Researcher: The target is a putative snRNP Sm-like protein from Methanobacteriaceae: MNAQKNLNTSRPLDVLGKSLNSQVLIKLKGGREFRGVLNSFDMHMNLVLNDAEELESGESSRRLGVVLIRGDNIVYISPE

The starting design is an antibody Fv: VH: EVTLKESGPALVKPTQTLTLTCTFSGFSLSTYVVTVGWIRQPPGKALEWLANIYYDDKKAYNPSLKNRLTISKDTSKNQVVLTMTNMDPVDTATYYCARFLGITNIVWGQGTMVTVSS VL: DIQMTQSPSSLSASVGDRVTITCLASEDIHSFLAWYQQKPGKAPKLLIYAASRLESGVPSRFSGSGSGTDYTLTISSLQPEDFATYYCQQLYSDSFTFGGGTKVEIK

This is the structural model for those sequences.
């Protein structure tokens, strides 16, 4: 029973769904990192972030506000 | 504020081609990962999805109407256009456009009634 | 295309009743589901997005639940303004198909 619920929570789109309106950490190809509030996504993992900021060495380097991230550029997404 | 407005003829004769335009205000088709869809509703009947156009110009059509539908966009005019050929009285419906940003931020137009009769 | 089977097609209820409407998808749609309310002569109004998230300005008596292929809209205590037709729509595939609708009528 619990293993089946964890399987559903482990699916990438289900994890994103639970992260809506919560802060996430995004790493892109090429090493750039972003932090922001997940506003929306689609089945291709294209993301819309609010209150986004670019990170350098884990610290904010530039505030961006609203950012659109193409799914094909993402290395990982981490809920915070 | 994002708004969508459908425009086109209110009356179409059988066999003619219907052209509908969806015009966006407060939002640019060129700057977001967006899907625009067309939906219709015959009087007293259910909503029927017709077509989608995606940010990368990919298109999808209702299989039962596929040979009659064409969707396109003009990002410079901030418009999406639906063309439906060989209109028939059963195609009488209110036609809506809608904008989707992934699974959130869904906005509908007010709809435009199209009557098909001789 | 993903078929959405909505039930019941109609129901009669009294003010204060708990109303439950279901949508079954022909395949897993990963909670990519919207619920709409539509009154005669009006465009559909979004109630619920992402299967369970309440749209801003929508009363808290509306709620959505479910996952996978099975989804439910619940109205916890029906109000006079809730007599309308309700639709689900899947947003997972390239085709954004709708359920057949549920007309909620006064008993």
């Amino acid at each position: 029973m619990n293993a089946q619920k964890n399987l559903n929570t482990s699916r990438p789109l289900d994890v994103l769904g639970k992260s809506l309106n919560s802060q996430v950490l995004i790493k892109l190809k090429g090493g750039r990192e972003f932090r922001g509030v997940l506003n929306s996504f689609d089945m291709h993992m294209n993301l819309v972030l609010n209150d986004a900021e670019e990170l350098e060495s884990g610290e904010s380097s530039r505030r961006l506000g609203v950012v659109l991230i193409r799914g094909d550029n993402i290395v990982y997404i981490s809920p915070e | 504020e994002v708004t969508l407005k459908e425009s086109g003829p209110a009356l179409v004769k059988p066999t003619q081609t219907l052209t509908l335009t969806c015009t966006f205000s407060g939002f640019s088709l060129s700057t977001y990962v967006v899907t625009v869809g067309w939906i219709r509703q015959p009087p007293g009947k259910a909503l029927e999805w017709l077509a989608n156009i995606y940010y990368d110009d990919k298109k999808a059509y209702n299989p039962s109407l596929k040979n009659r539908l064409t969707i396109s966009k003009d990002t410079s005019k901030n418009q999406v256009v639906l063309t439906m050929t060989n209109m028939d009285p059963v195609d009488t419906a209110t036609y809506y456009c809608a904008r989707f940003l992934g699974i959130t931020n869904i906005v509908w137009g007010q709809g435009t009634m199209v009557t098909v009769s001789s | 295309d993903i078929q959405m089977t909505q039930s019941p097609s109609s129901l009669s209820a009294s003010v204060g009743d708990r109303v439950t409407i279901t949508c079954l998808a022909s395949e897993d749609i990963h909670s990519f589901l919207a619920w709409y309310q539509q009154k005669p002569g009006k465009a559909p109004k979004l109630l619920i997005y992402a299967a369970s998230r309440l749209e801003s300005g929508v009363p808290s008596r509306f709620s959505g639940s479910g996952s996978g292929t099975d989804y439910t809209l619940t109205i916890s205590s029906l109000q006079p303004e809730d007599f309308a037709t309700y639709y689900c729509q899947q947003l997972y595939s390239d085709s954004f198909t709708f359920g057949g609708g549920t007309k909620v009528e006064i008993k």

How does it sit?

Modeller: The structures and all changes in binding are computed, not measured. Numbering is sequential along each chain, and residues without VH or VL belong to the target.

CDR-H3 lies along a target strand, where VH Leu101, VH Ile103, VH Thr104 and VH Asn105 hydrogen-bond with the stretch from Asn39 to Phe41. VH Val33 rests against Asn46 and Leu68. VL His30, VL Phe32 and VL Tyr92 gather around helical Leu13, while VL Asp28 forms a salt bridge with Arg11.

Researcher: Does VH Gly102Arg with VH Ile103Val confer improved recognition of the target?

Modeller: No, predicted recognition worsens. VH Gly102 grazes Ser40, Phe41 and Asp42, while VH Ile103 packs against Phe41 and pairs with its backbone. The candidate has no reliable pose, so crowding by arginine is only a possibility.

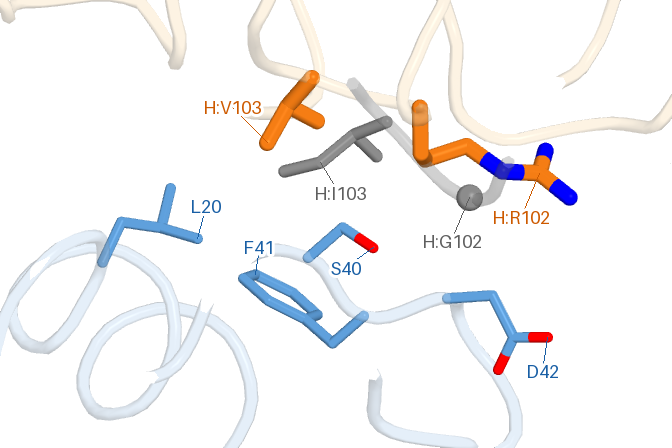
VH Gly102Arg and VH Ile103Val near Ser40 and Phe41, with old side chains gray, new ones orange and target residues blue. In every panel, a dashed line is a polar contact in that particular model; the discussion ignores those that don't recur across predictions.

Researcher: How would VL His30Phe with VL Tyr92Trp change engagement?

Modeller: It weakens predicted engagement. Both original rings touch Leu13, with VL His30 also meeting Arg11 and VL Tyr92 meeting Met43. Larger rings may fit poorly, though their placement is uncertain.

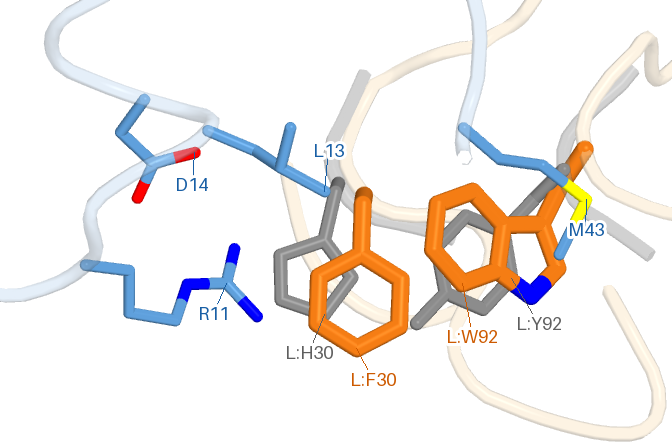
VL His30Phe and VL Tyr92Trp near Arg11, Leu13 and Met43.

Researcher: Up, down, or flat: binding after VH Gly102Gln?

Modeller: Down, in the prediction, with no dependable pose. Glycine lies close to the target strand, so its small size or backbone freedom probably matters.

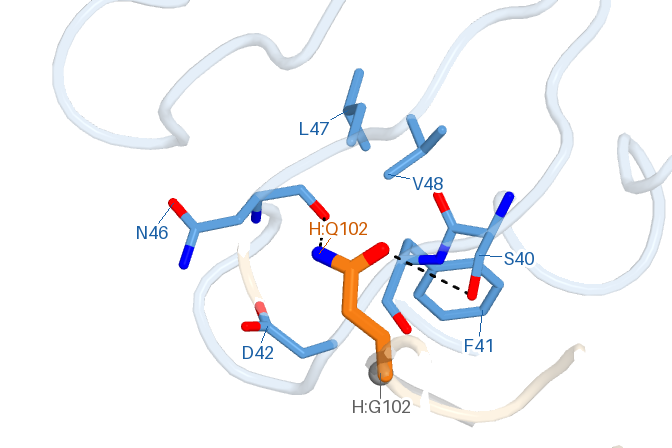
VH Gly102Gln beside Ser40, Phe41 and Asp42.

Researcher: Is the candidate with VH Leu101Gln and VH Asn105Leu a stronger binder than the best design so far?

Modeller: No, it is predicted to be weaker. VH Leu101 bonds to Ser40 through its backbone, and VH Asn105 bonds to Asn39. The new contacts are unresolved, but leucine's side chain cannot hydrogen-bond to Asn39, which may contribute.

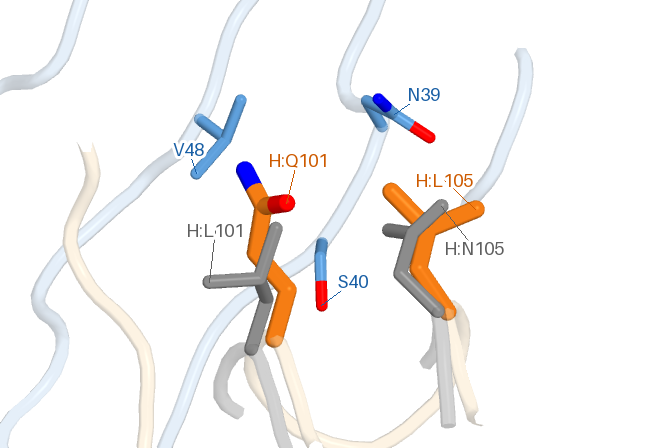
VH Leu101Gln and VH Asn105Leu near Asn39, Ser40 and Val48.

Researcher: Does VH Ile103Val with VH Thr104Gln improve recognition?

Modeller: No, computed recognition worsens, and the pose is uncertain. VH Thr104 touches Leu20 and hydrogen-bonds to Asn39 and Ser40. Glutamine may be too long for that network, and valine may cover Phe41 less well.

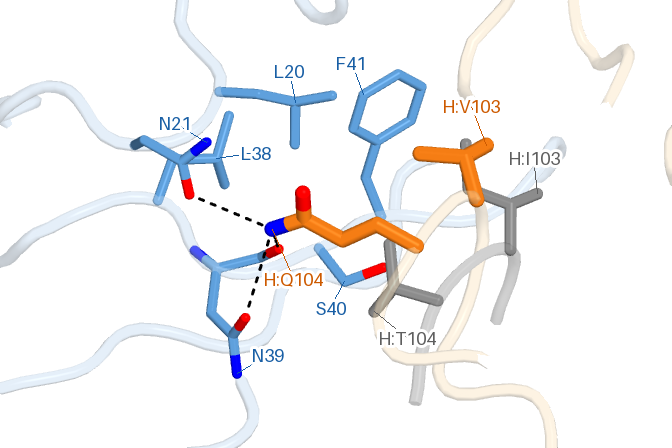
VH Ile103Val and VH Thr104Gln near Asn39, Ser40 and Phe41.

Researcher: How would VL His30Tyr with VL Ser95Val change engagement?

Modeller: It leaves modelled engagement about the same, so neither is kept. Tyrosine lies against Arg11 and Leu13 as histidine does, and VL position 95 makes no lasting contact either way. VH Val33 loses its contact with Asn46.

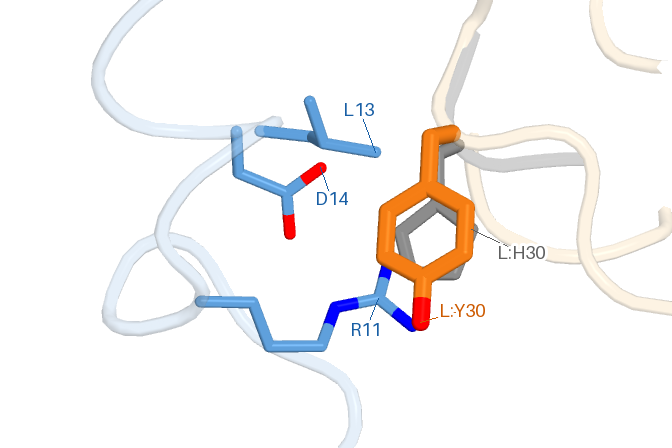
VL His30Tyr beside Arg11, Leu13 and Asp14.

Researcher: Up, down, or flat after VH Ile103Ala?

Modeller: Predicted binding goes down, so the start remains the best design so far. The candidate cannot be placed reliably. Alanine could still bond to the Phe41 backbone, which suggests that isoleucine's side-chain packing matters.

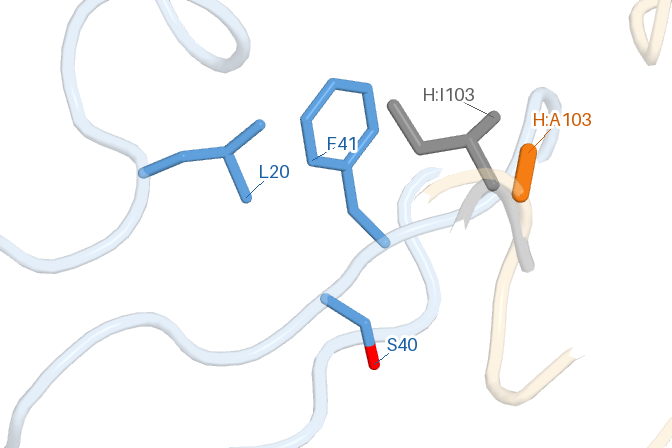
VH Ile103Ala near Leu20, Ser40 and Phe41.

Researcher: Do VH Tyr32Phe and VL Asp28His make a stronger binder?

Modeller: Yes, predicted binding is stronger, and both carry forward. VH Tyr32 only brushes Leu68, whereas phenylalanine settles against Asn46, Leu68, Ile69 and Arg70, perhaps because it has no hydroxyl to accommodate. VL His28 replaces the Arg11 salt bridge with a hydrogen bond and packing. Either mutation could drive the gain.

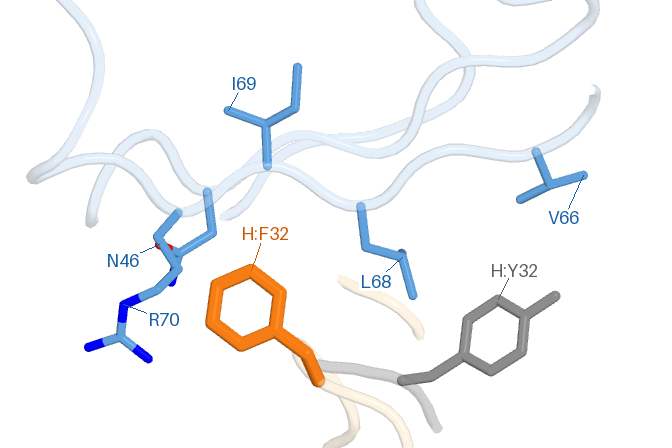
VH Tyr32Phe beside Asn46, Leu68, Ile69 and Arg70.

Researcher: Does VH Val33Leu with VL Arg53Phe improve recognition?

Modeller: Yes, predicted recognition improves, and both are kept. VH Val33 touches Asp42 and Val48 at this stage, and the longer leucine adds Phe41, Asn46 and Leu47. VL Phe53 stays against Leu20 but gives up arginine's bonds to the Gly17 and Leu20 backbone. Broader packing may outweigh that loss, though the effects are not separated.

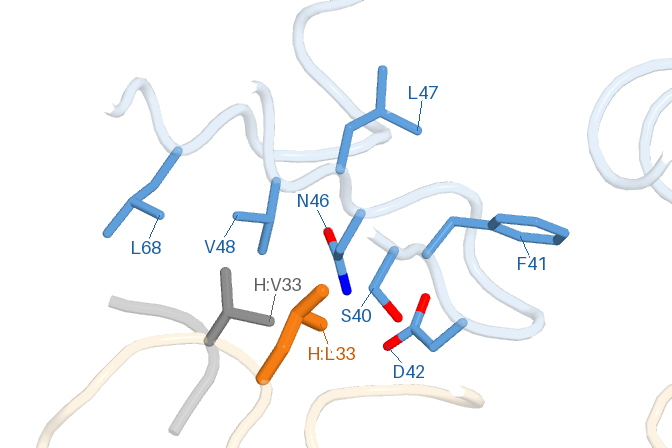
VH Val33Leu among Phe41, Asp42, Asn46 and Val48.

Researcher: How would VH Ile103Tyr with VL His28Trp change engagement?

Modeller: It greatly weakens predicted engagement, leaving no trustworthy pose. VL His28 has no stable contact by now, whereas VH Ile103 bonds to Ser40 and Phe41 through its backbone. A bulky tyrosine might disrupt that pairing, but tryptophan could also contribute.

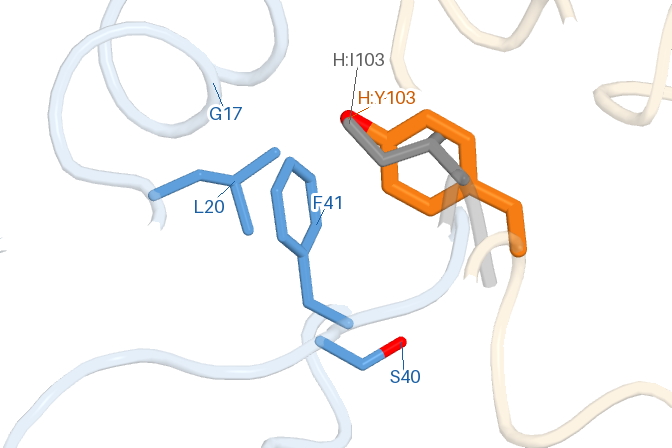
VH Ile103Tyr near Leu20, Ser40 and Phe41.

Researcher: Up, down, or flat after VL Phe32Tyr?

Modeller: Sharply down, as computed. VL Phe32 nestles among Leu13, Phe41, Asp42 and Met43. Tyrosine's placement is uncertain, but it adds only a hydroxyl, so this largely nonpolar site probably lacks room or a partner for one.

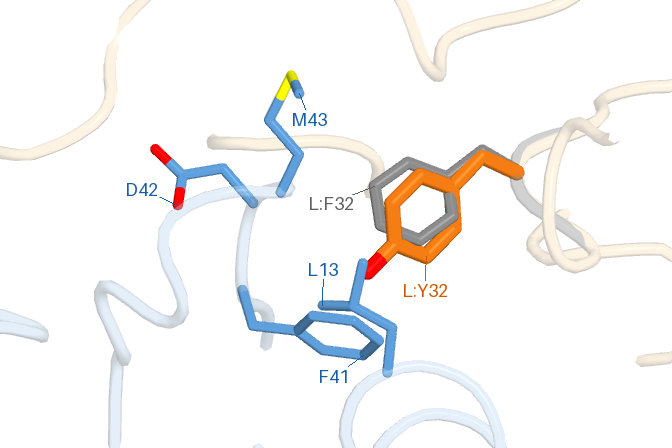
VL Phe32Tyr, overlaid on the earlier design's pose, near Leu13, Phe41 and Met43.

Researcher: Is the candidate with VL His30Asn and VL Ala50Met stronger than the best design so far?

Modeller: No, it is modelled as weaker. VL Asn30 keeps Leu13 and adds Arg11, but loses histidine's hydrogen bond to Asp14, which bonds to VL Ser31 instead. VL Ala50 skims Leu20, while methionine reaches Gly17, Leu20 and Phe41. These contacts do not readily explain the decline.

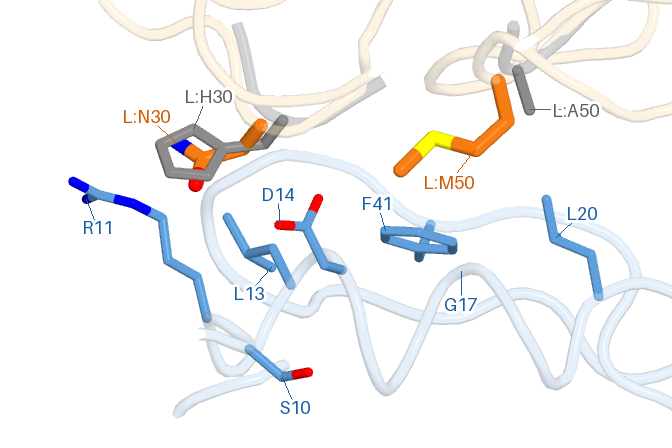
VL His30Asn and VL Ala50Met near Leu13, Asp14 and Leu20.

Researcher: Does VH Leu101Phe confer improved recognition?

Modeller: Yes, computed recognition improves, and the mutation stays. The backbone bond to Ser40 persists, and the ring adds packing against Ser40 and Val48, plausibly filling space that leucine leaves open. Nearby, VH Phe32 gains contact with Val48, VH Leu33 with Ser40 and VH Ile103 with Leu20.

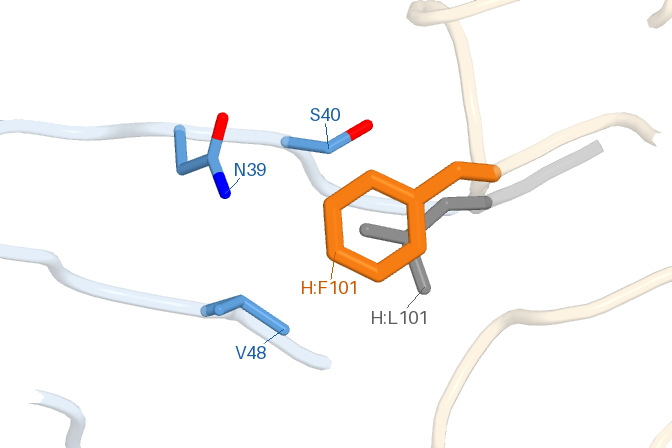
VH Leu101Phe beside Asn39, Ser40 and Val48.

Researcher: How would VH Phe32Leu with VL Phe53Lys change engagement?

Modeller: It strengthens predicted engagement, and both carry forward. VH Leu32 retains Asn46, Leu68 and Arg70 but releases Val48 and Ile69. VL Lys53 retains Leu20 but releases Gly17 and Lys18. Elsewhere, hydrogen bonds form from VH Tyr55 to Asn46 and from VH Asn105 to Asn39, so the pair may trade some packing for a better polar fit.

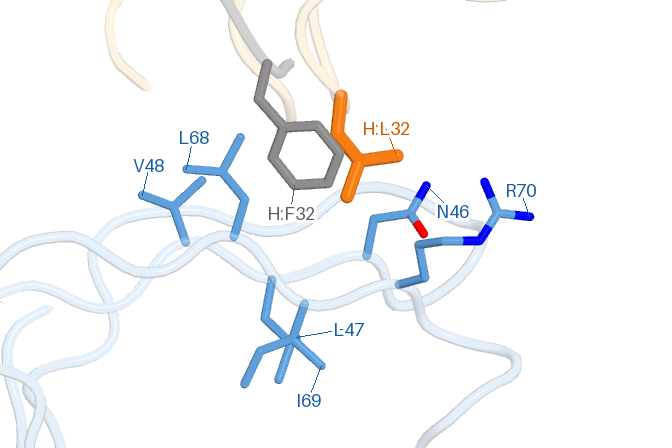
VH Phe32Leu near Asn46, Leu68 and Arg70.

Researcher: Up, down, or flat after VH Leu33Trp?

Modeller: Far down in predicted binding, without a credible pose. VH Leu33 fits among Phe41, Asp42, Asn46 and Val48, and tryptophan probably overfills that space.

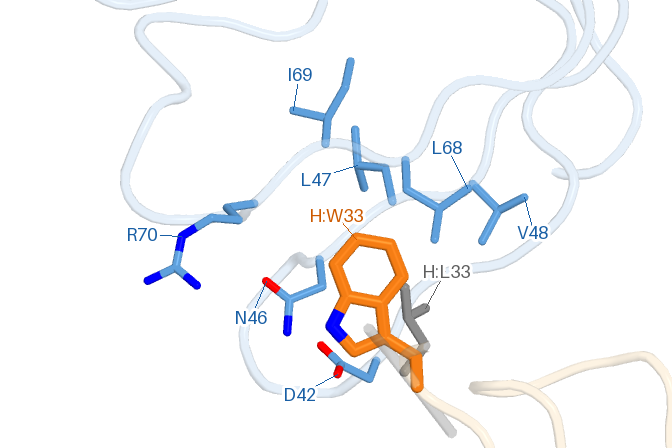
VH Leu33Trp near Asp42, Asn46 and Val48.

Researcher: Do VH Phe101Leu and VH Ile103Gly make a stronger binder?

Modeller: No, it is expected to be much weaker, and its pose is unresolved. The mutations remove the ring lying against Val48 and Leu68 and the side chain covering Leu20 and Phe41. Glycine may also loosen the loop.

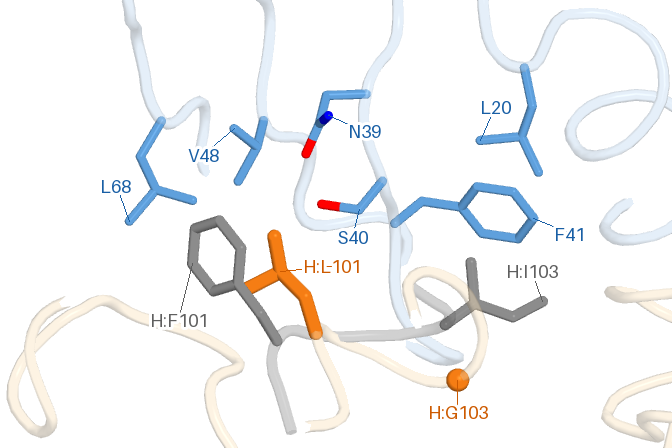
VH Phe101Leu and VH Ile103Gly near Leu20, Phe41 and Val48.

Researcher: Does VH Leu32Val with VH Ile103Leu improve recognition?

Modeller: No, predicted recognition worsens greatly. VH Val32 keeps Leu68 but loses Asn46 and Arg70. VH Leu103 still meets Leu20 and Phe41, but both it and VH Thr104 lose their backbone bonds to Ser40, and VH Tyr55 loses its bond to Asn46. Shorter reach and altered branching may both play a part.

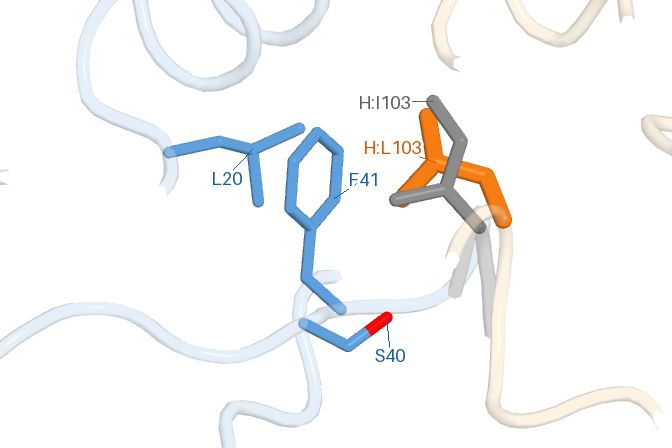
VH Ile103Leu beside Leu20, Ser40 and Phe41.

Researcher: Which design is best overall?

Modeller: The one carrying VH Tyr32Leu, VH Val33Leu, VH Leu101Phe, VL Asp28His and VL Arg53Lys. It is predicted to bind far better than the start, with moderate confidence in its interface: VH: EVTLKESGPALVKPTQTLTLTCTFSGFSLSTLLVTVGWIRQPPGKALEWLANIYYDDKKAYNPSLKNRLTISKDTSKNQVVLTMTNMDPVDTATYYCARFFGITNIVWGQGTMVTVSS VL: DIQMTQSPSSLSASVGDRVTITCLASEHIHSFLAWYQQKPGKAPKLLIYAASKLESGVPSRFSGSGSGTDYTLTISSLQPEDFATYYCQQLYSDSFTFGGGTKVEIK

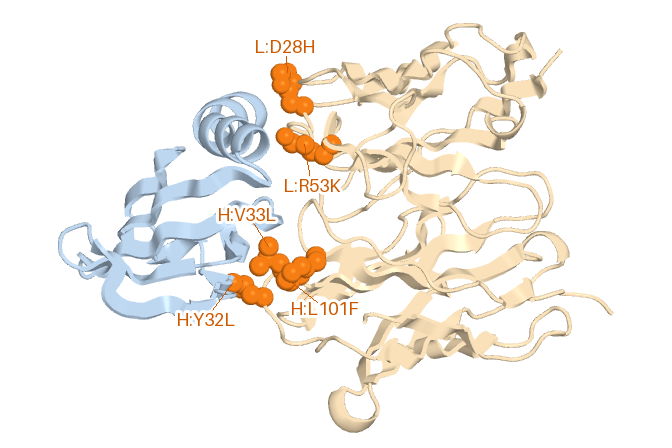
The final complex, with the target pale blue, the binder pale orange and side chains that differ from the start as orange spheres.

Researcher: What does this target want from a binder?

Modeller: The predictions favor a CDR-H3 that hydrogen-bonds along Asn39 to Phe41, with tiny VH Gly102, branched, nonpolar VH Ile103, and polar VH Thr104 and VH Asn105. Around it, they favor hydrophobic side chains of fitting size: VH Phe101 over Val48, VH Leu32 and VH Leu33 around Asn46, and VL Phe32 against Leu13, Phe41 and Met43. VL His30 and VL Tyr92 add hydrogen bonds to the helix. The gains at VH 32 and 33 and VL 28 and 53 come from paired mutations, so their individual value is less certain.

The predictions argue against long side chains at VH 102, replacing VH Ile103, tryptophan at VH 33 and a hydroxyl on VL Phe32. Extra contacts alone do not ensure better predicted binding, and added packing seems most useful when the hydrogen bonds along the strand survive.